# Reshaping a nanobody against RsfS

The surface this nanobody covers on the ribosomal silencing factor RsfS, from an Oscillospiraceae bacterium, is a stretch of beta sheet bordered by loops and aromatic-rich helices. All structures and binding effects here are computed rather than measured.

Target: MQTGAEERPEPLTGADPGTLANAIAHFLDGKKARDIRIINMKNKTDICDYMVLATGTSSTHVQTLGGEVEYQMSRRCVEPLHVEGRDNRNWLVLDYAHVLVHVFTKDTREFYNLEKLYAD

Starting nanobody: QLQLVETGGGLVKPGGSLRLSCVVSGFTYNFSAMAWVRQAPGKELEWVSSIIRLLRATYYEDSVKGRFTISTDNAKNTLYLQMSSLKPEDTAVYYCARDAAGGREYDYWGQGTQVTVSS

The two are predicted to dock like this:
């Protein structure tokens, strides 16, 4: 329960995918995610417009980062369509439709190497 | 409840081909990696190949590159492993598994299907 009149942030409902991707990157940075990258997926696939990639320093940090994104987006009236890997220690995916958020541990990120698949 | 059911194993001569299938039911998976993992007699589990379904990103263990192909049929919710140029050392029980940990830590397994490569 909040104590006092705490202002809710401006909603992100209807925001363009680039705005959503940048907001999500900002939230990840606020919780000290490493190697935050936004990949423009337009003209590469029809799955989404952007992927936001980030590295957590531990399995606990991965879950904290995902929780922070969900919390901050929920405060702005945006809920994910799906979340995959809530019980996963090394890889969490938050599906915001046009923006896919991937939070990994370092070794898992290096193994799947999504940057190389799409940065070319 | 998630279920993974493998089929397609059997006895084949060296140089032959087989296609393994894994029917996935009980959930929608879009970005979790799905994998084939094998266990030869007397050996530990060995990762063979992985795919991220919607991204069609594929990954192979070095000894099977160029011989095995992982794929999906999204309409049938089915994972495949096409095996060609089979060798006796490919003899193993092959499992379909979900990599929920993202570090090749599998939380759901099929029952396995036996592949035997013998003259």

Numbering is sequential along each chain, not an antibody scheme. Each mutant is made from, and compared with, the working design: the best nanobody so far.

## Y59->D + A101->Q

Problem. Binder Y59 packs against target Y112 and hydrogen-bonds to its backbone, while binder A101 makes backbone hydrogen bonds to target N88 and N90. What do aspartate and glutamine do?

Solution. The mutant is predicted to bind far worse and has no reliable pose. Losing the tyrosine ring may be responsible, but neither mutation is tested alone.

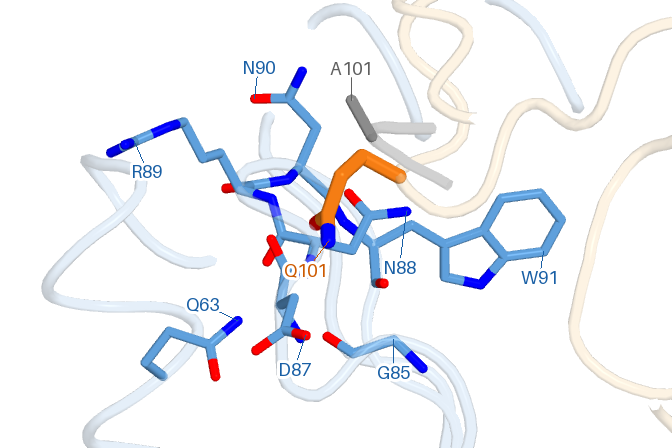
A101->Q laid onto the earlier pose near target N88, N90 and W91, with the old side chain gray, the new orange and the target blue. These views use one predicted model apiece and draw its polar contacts as dashes; a bond that most other predictions lack is treated as absent in the text.

## A33->M

Problem. In CDR1, binder A33 rests against target Y112. How does a long methionine fare?

Solution. It is inferior by the score. M33 reaches target W91, but binder I52 loses target Y112, and binder F31 loses target L100 and its bond to target E84. Despite some new packing, methionine seems to displace its neighbours.

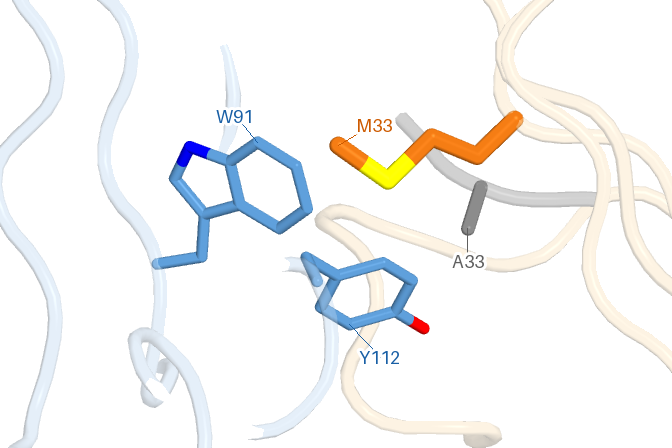
A33->M beside target W91 and Y112.

## S32->Y + L55->F + G103->N

Problem. Binder S32 makes a backbone hydrogen bond to target E84, binder L55 contacts target L114 and Y118, and binder G103 grazes target N90 and T108. What if all three grow?

Solution. Predicted binding is worse, and no dependable pose emerges. Crowding is plausible, though there are no contacts to confirm it.

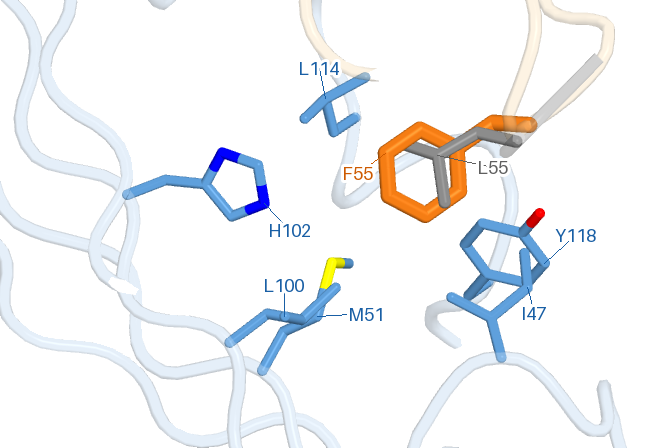
L55->F among target I47, M51, H102, L114 and Y118.

## N30->H + A101->H

Problem. Backbone hydrogen bonds join binder N30 to target E84, and binder A101 to target N88 and N90. What do two histidines change?

Solution. The mutant is about level by the score and is not kept. H30 lies against target H82 and H101 retains only the bond to target N90, so new packing may offset lost bonds.

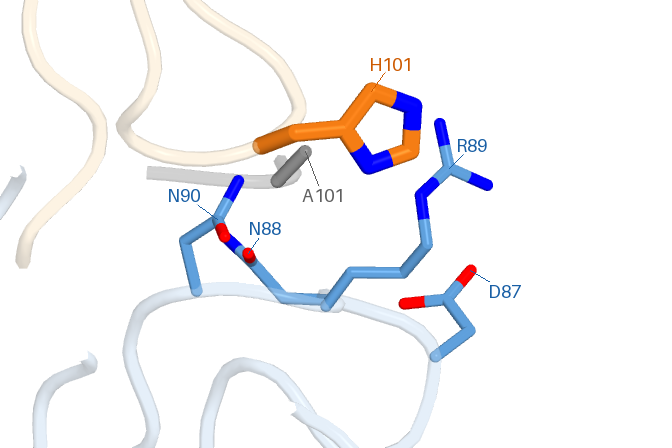
A101->H beside the target loop from D87 to N90.

## A33->I + L54->R + A101->L

Problem. Binder A33 touches target Y112, binder L54 touches target I47, and binder A101 bonds to target N88 and N90. What comes of two larger hydrophobic residues and a positive charge?

Solution. This mutant is predicted to bind better and becomes the working design. I33 keeps target Y112, while L101 trades the loop bonds for packing against target E84 and W91. R54 forms a salt bridge with target D95, bonds to the backbone of target I47 and touches target L100. Nearby, binder R56 engages target D46 and I47. Matching arginines to acids probably helps, although no single mutation can take the credit.

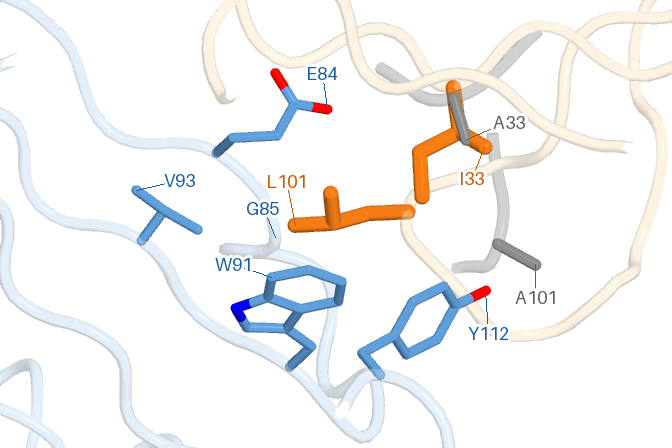
A101->L and A33->I near target E84, W91 and Y112, with the old binder laid onto the new pose.

## I52->W + A100->W

Problem. Binder I52 sits against target W91 and Y112, while binder A100 has no lasting contact. How do two tryptophans fare?

Solution. The pair is far inferior by the score and cannot be placed confidently. The space beside the two target rings may be too small for tryptophan, but either mutation could be responsible.

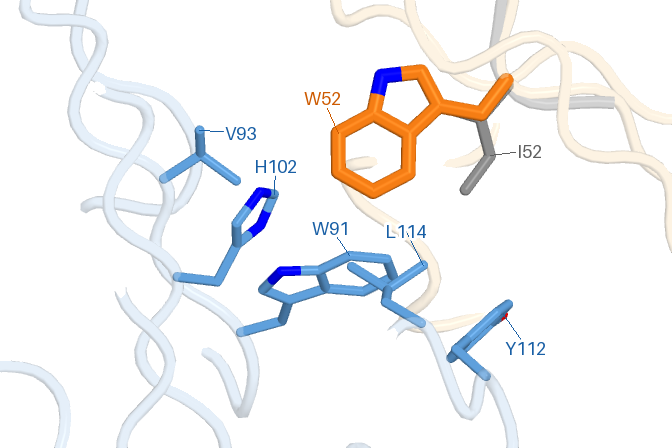
I52->W among target W91, Y112 and L114.

## Y59->E + E105->D

Problem. Binder Y59 still packs and hydrogen-bonds with target Y112, and binder E105 has no stable partner. What follows from making one acidic and shortening the other?

Solution. Modelled binding is far worse, with no reliable pose. Both mutants with an acid at position 59 fare badly, suggesting that tyrosine matters, though each carries a second mutation.

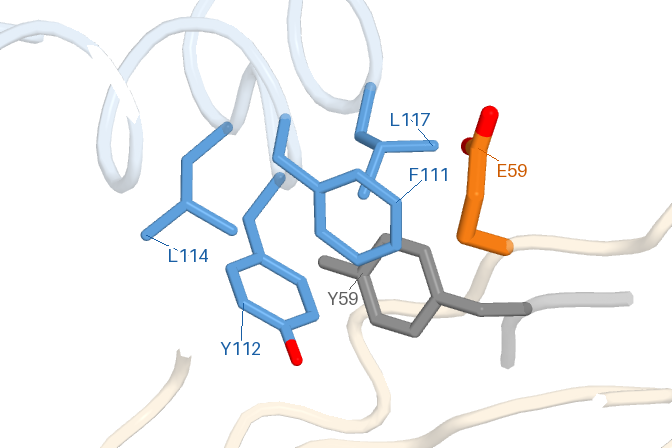
Y59->E near target F111, Y112 and L117.

## A100->R + G103->A

Problem. Neither A100 nor G103, in the binder's CDR3, holds a consistent contact. Does enlarging them matter?

Solution. Predicted binding hardly changes, so the working design stays. R100 forms a salt bridge with target D87, and A103 brushes target N90, without evident benefit.

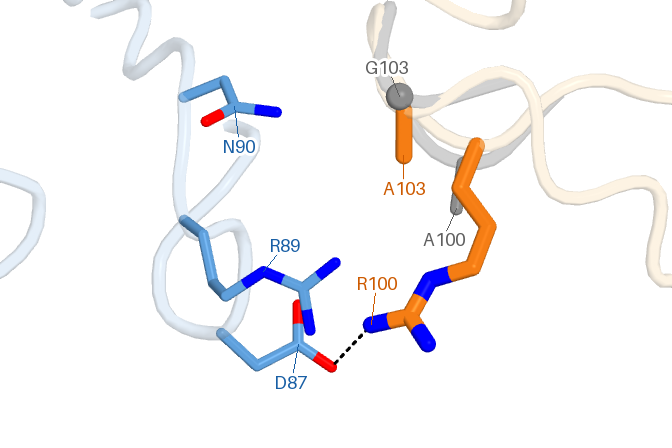
A100->R and G103->A near target D87, R89 and N90.

## A100->R

Problem. What happens when binder A100, still without a steady partner, is the only residue changed?

Solution. Again the mutant is comparable by the score and is set aside. R100 pairs with target D87 and makes a backbone bond to target N88. The salt bridge may only repay the cost of stripping water from two charges and immobilizing arginine.

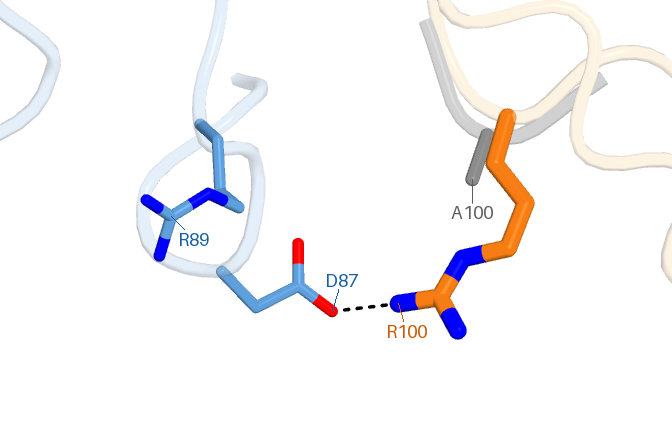
A100->R near target D87 and R89.

## F31->M

Problem. Binder F31 lies on the sheet at target E84 and V93. How does a flexible chain compare with its ring?

Solution. Methionine is predicted to bind worse. It touches target W91, V93 and H102 but leaves target E84, and binder I52 loses target Y112. A flat, rigid ring probably covers this patch better.

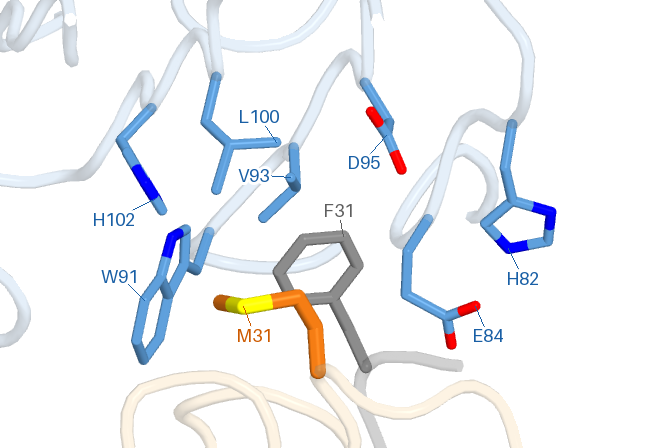
F31->M over target E84, W91, V93 and H102.

## Y29->S + L101->I

Problem. Binder Y29 has no persistent contact, while binder L101 leans on target E84 and W91. What do a small hydroxyl residue and a leucine isomer bring?

Solution. The mutant is superior by the score, and both mutations are carried forward. S29 hydrogen-bonds to target E84, and I101 keeps the packing while adding a backbone bond to target N88. Binder F31 gains target H82, although binder I52 loses target Y112. Either new bond could contribute.

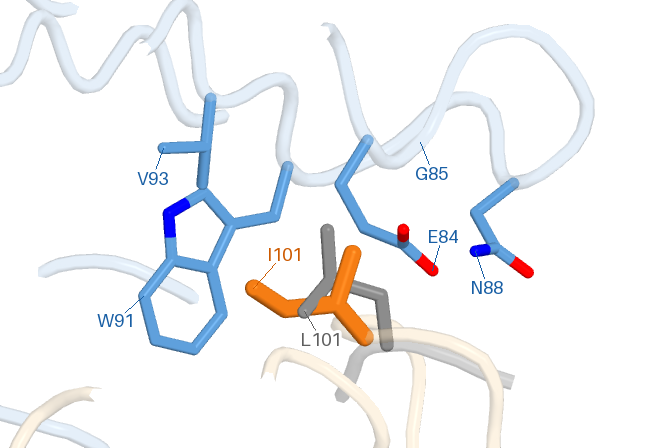
L101->I beside target E84, N88 and W91.

## A100->R + G103->A

Problem. Binder A100 now grazes target N88, and binder G103 still lacks a partner. How does this pair of mutations behave alongside binder S29 and I101?

Solution. Here it is inferior by the score. R100 again pairs with target D87, and A103 skims target N88. These contacts do not explain the decline, but evidently a neutral change need not stay neutral in a new background.

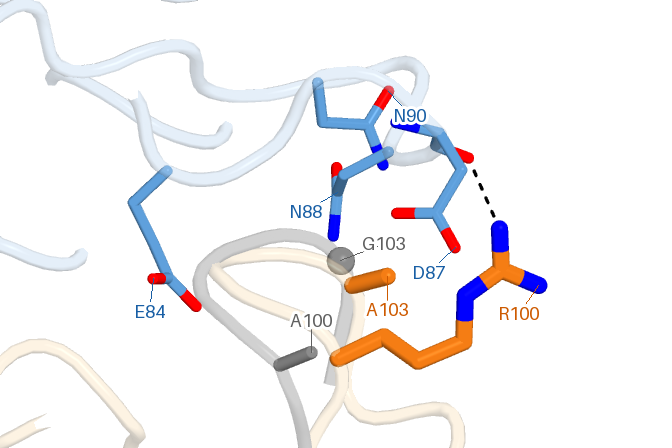
A100->R and G103->A near target D87, N88 and N90.

## S29->Y

Problem. Binder S29 hydrogen-bonds to target E84. What if tyrosine returns while binder I101 stays?

Solution. The reversion is predicted to bind far worse. Y29 lacks the bond and settles against target H82, which binder F31 gives up. This isolates serine's value: its short side chain probably presents a hydroxyl to the carboxylate while leaving room for F31.

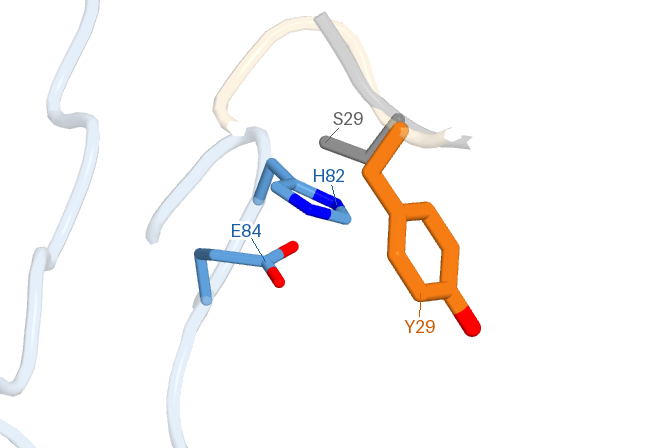
S29->Y beside target H82 and E84.

## S29->H + F31->Q + L55->M

Problem. Binder S29 bonds to target E84, binder F31 covers target H82, E84, V93 and D95, and binder L55 contacts target W91, H102 and Y118. What does replacing all three do?

Solution. By the score, the result is far inferior. H29 touches target E84 without bonding, and Q31 keeps only target E84 and V93. M55 exchanges target W91 for target I47 and M51, while binder R54 loses its bond to target I47. A looser CDR1 would fit the single mutants at 29 and 31, though M55 may contribute.

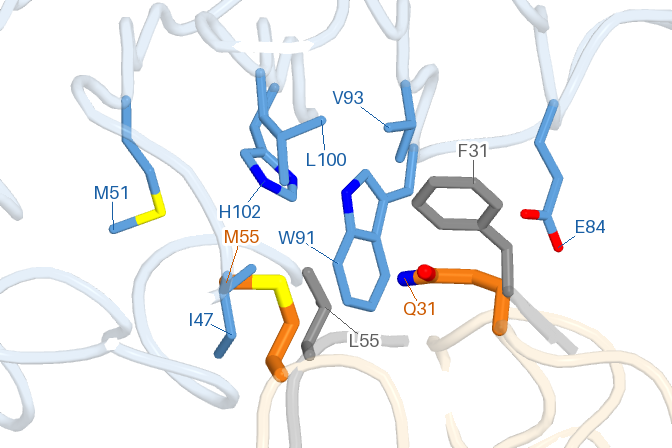
L55->M and F31->Q among target I47, M51, E84, V93 and H102.

## S29->N + A57->T + R104->K

Problem. Binder S29 bonds to target E84, binder A57 just reaches target L117, and binder R104 lies against target F111. How do these chemically modest mutations fare?

Solution. Predicted binding is far worse, and no trustworthy pose is found. Losing serine is a reasonable suspect, but the three effects cannot be separated.

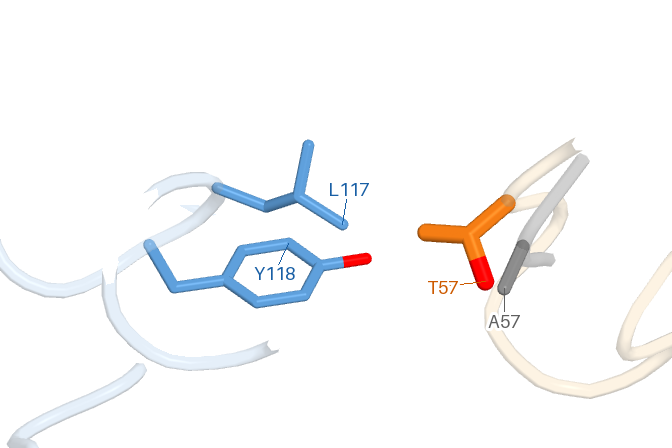
A57->T near target L117 and Y118.

## I101->T

Problem. Binder I101 packs against target E84 and W91 and makes a backbone bond to target N88. What does a smaller, polar branched residue do?

Solution. Threonine is predicted to bind better and enters the working design. T101 makes backbone bonds to target N88 and N90, plus a side-chain bond to N90. Binder G102 and I52 gain contacts with target Y112, while binder I33 shifts from that tyrosine to target W91. The hydroxyl appears to suit the asparagine-rich loop and may help seat CDR3.

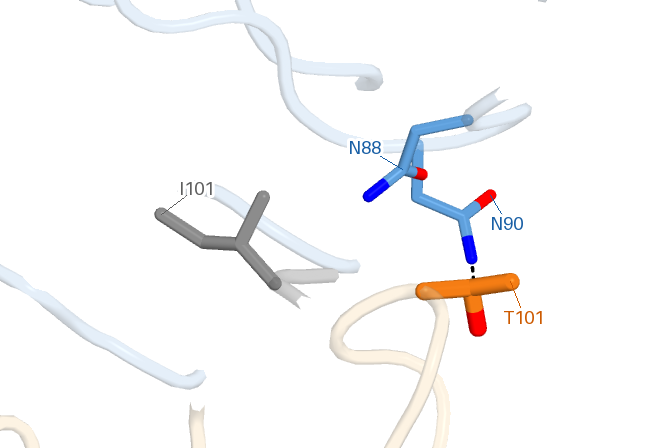
I101->T beside target N88 and N90, with the old binder laid onto the new pose.

## I33->V + L55->I

Problem. Binder I33 touches target W91, and binder L55 packs against target W91 and H102 with a backbone bond to target Y118. Do close hydrophobic relatives behave differently?

Solution. They are far inferior by the score. V33 touches target W91 and Y112. I55 keeps the backbone bond but packs instead against target I47, M51 and L114, and binder F31 loses target H82. Exact shape seems to matter beyond hydrophobicity, at one or both positions.

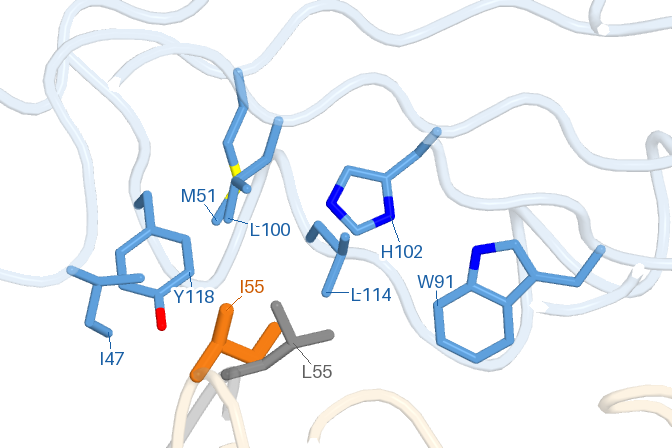
L55->I among target I47, M51, W91, H102 and L114.

## D99->G + T101->I

Problem. Binder D99 only grazes target Y112, while binder T101 bonds to target N88 and N90. What results from glycine and a restored isoleucine?

Solution. The mutant is predicted to bind worse. G99 has no steady contact, and I101 regains target W91 but drops target N90. Binder G102 loses target Y112, and binder W47 loses target F111. This agrees with threonine's earlier advantage, leaving glycine's share unknown.

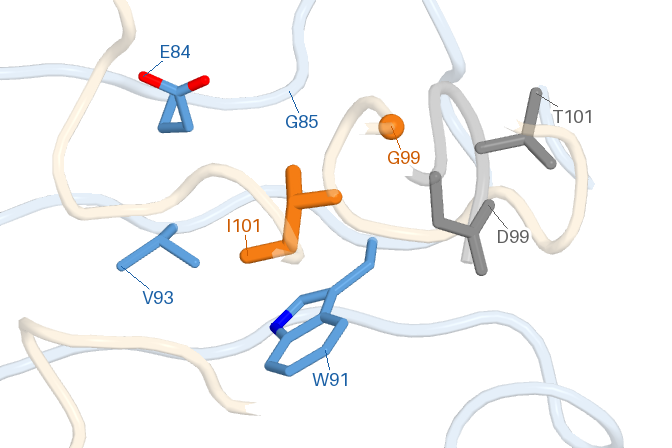
T101->I and D99->G near target E84, W91 and V93, with the old binder laid onto the new pose.

## R56->L

Problem. Binder R56 forms a salt bridge with target D46 and rests on target I47. How does uncharged leucine compare?

Solution. Leucine is far inferior by the score. It keeps target I47 but loses the salt bridge, and new contacts elsewhere do not compensate. Binder F31 also loses target D95, and binder T101 its backbone bond to target N90. The charge pair probably anchors this edge of the interface.

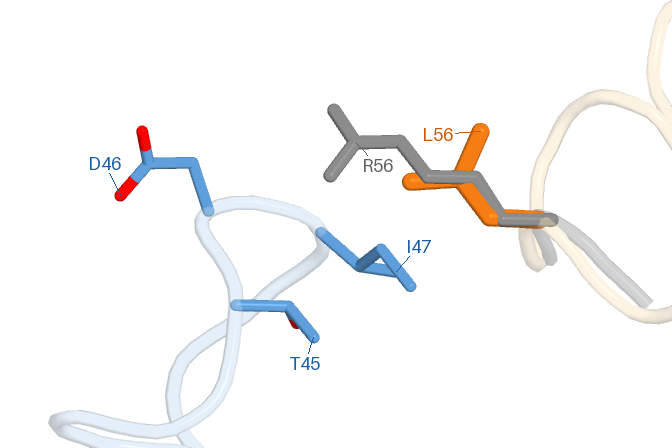
R56->L beside target T45, D46 and I47.

## What the target wants

The best design is the I101->T mutant, which differs from the start by Y29->S + A33->I + L54->R + A101->T. It is predicted to bind far better than the start, with a confidently modelled interface.

Final nanobody: QLQLVETGGGLVKPGGSLRLSCVVSGFTSNFSIMAWVRQAPGKELEWVSSIIRRLRATYYEDSVKGRFTISTDNAKNTLYLQMSSLKPEDTAVYYCARDATGGREYDYWGQGTQVTVSS

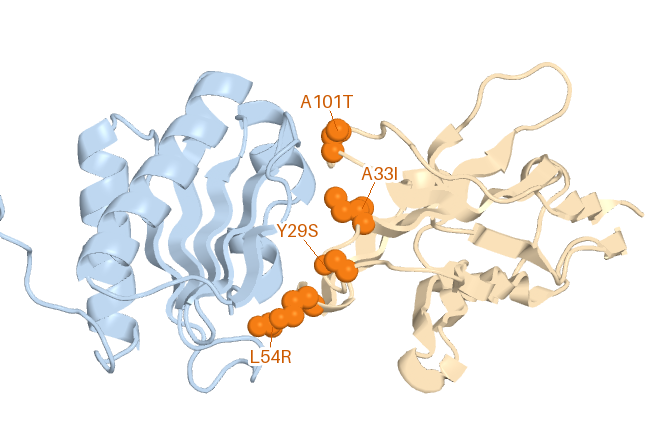
The final complex, with the target pale blue, the binder pale orange and side chains that differ from the start as orange spheres.

The predictions favor a closely fitted hydrophobic centre with specific polar contacts around it. Single mutations support four binder choices: serine at 29 to bond with target E84, phenylalanine at 31 to cover the sheet, arginine at 56 to pair with target D46, and threonine at 101 for target N88 and N90.

Combined mutations suggest, less firmly, keeping binder I33, I52 and L55 around target W91, binder Y59 against target Y112, and binder R54 beside target I47. Binder W47 and R104 cover target F111, though neither is tested alone.

The predictions disfavor tyrosine at 29, methionine at 31 or 33, and leucine at 56. Acids at 59, tryptophan at 52 and replacements for L55 appear only in inferior combinations. An extra salt bridge to target D87 brings no predicted gain, so a new contact is best judged by how the whole interface responds.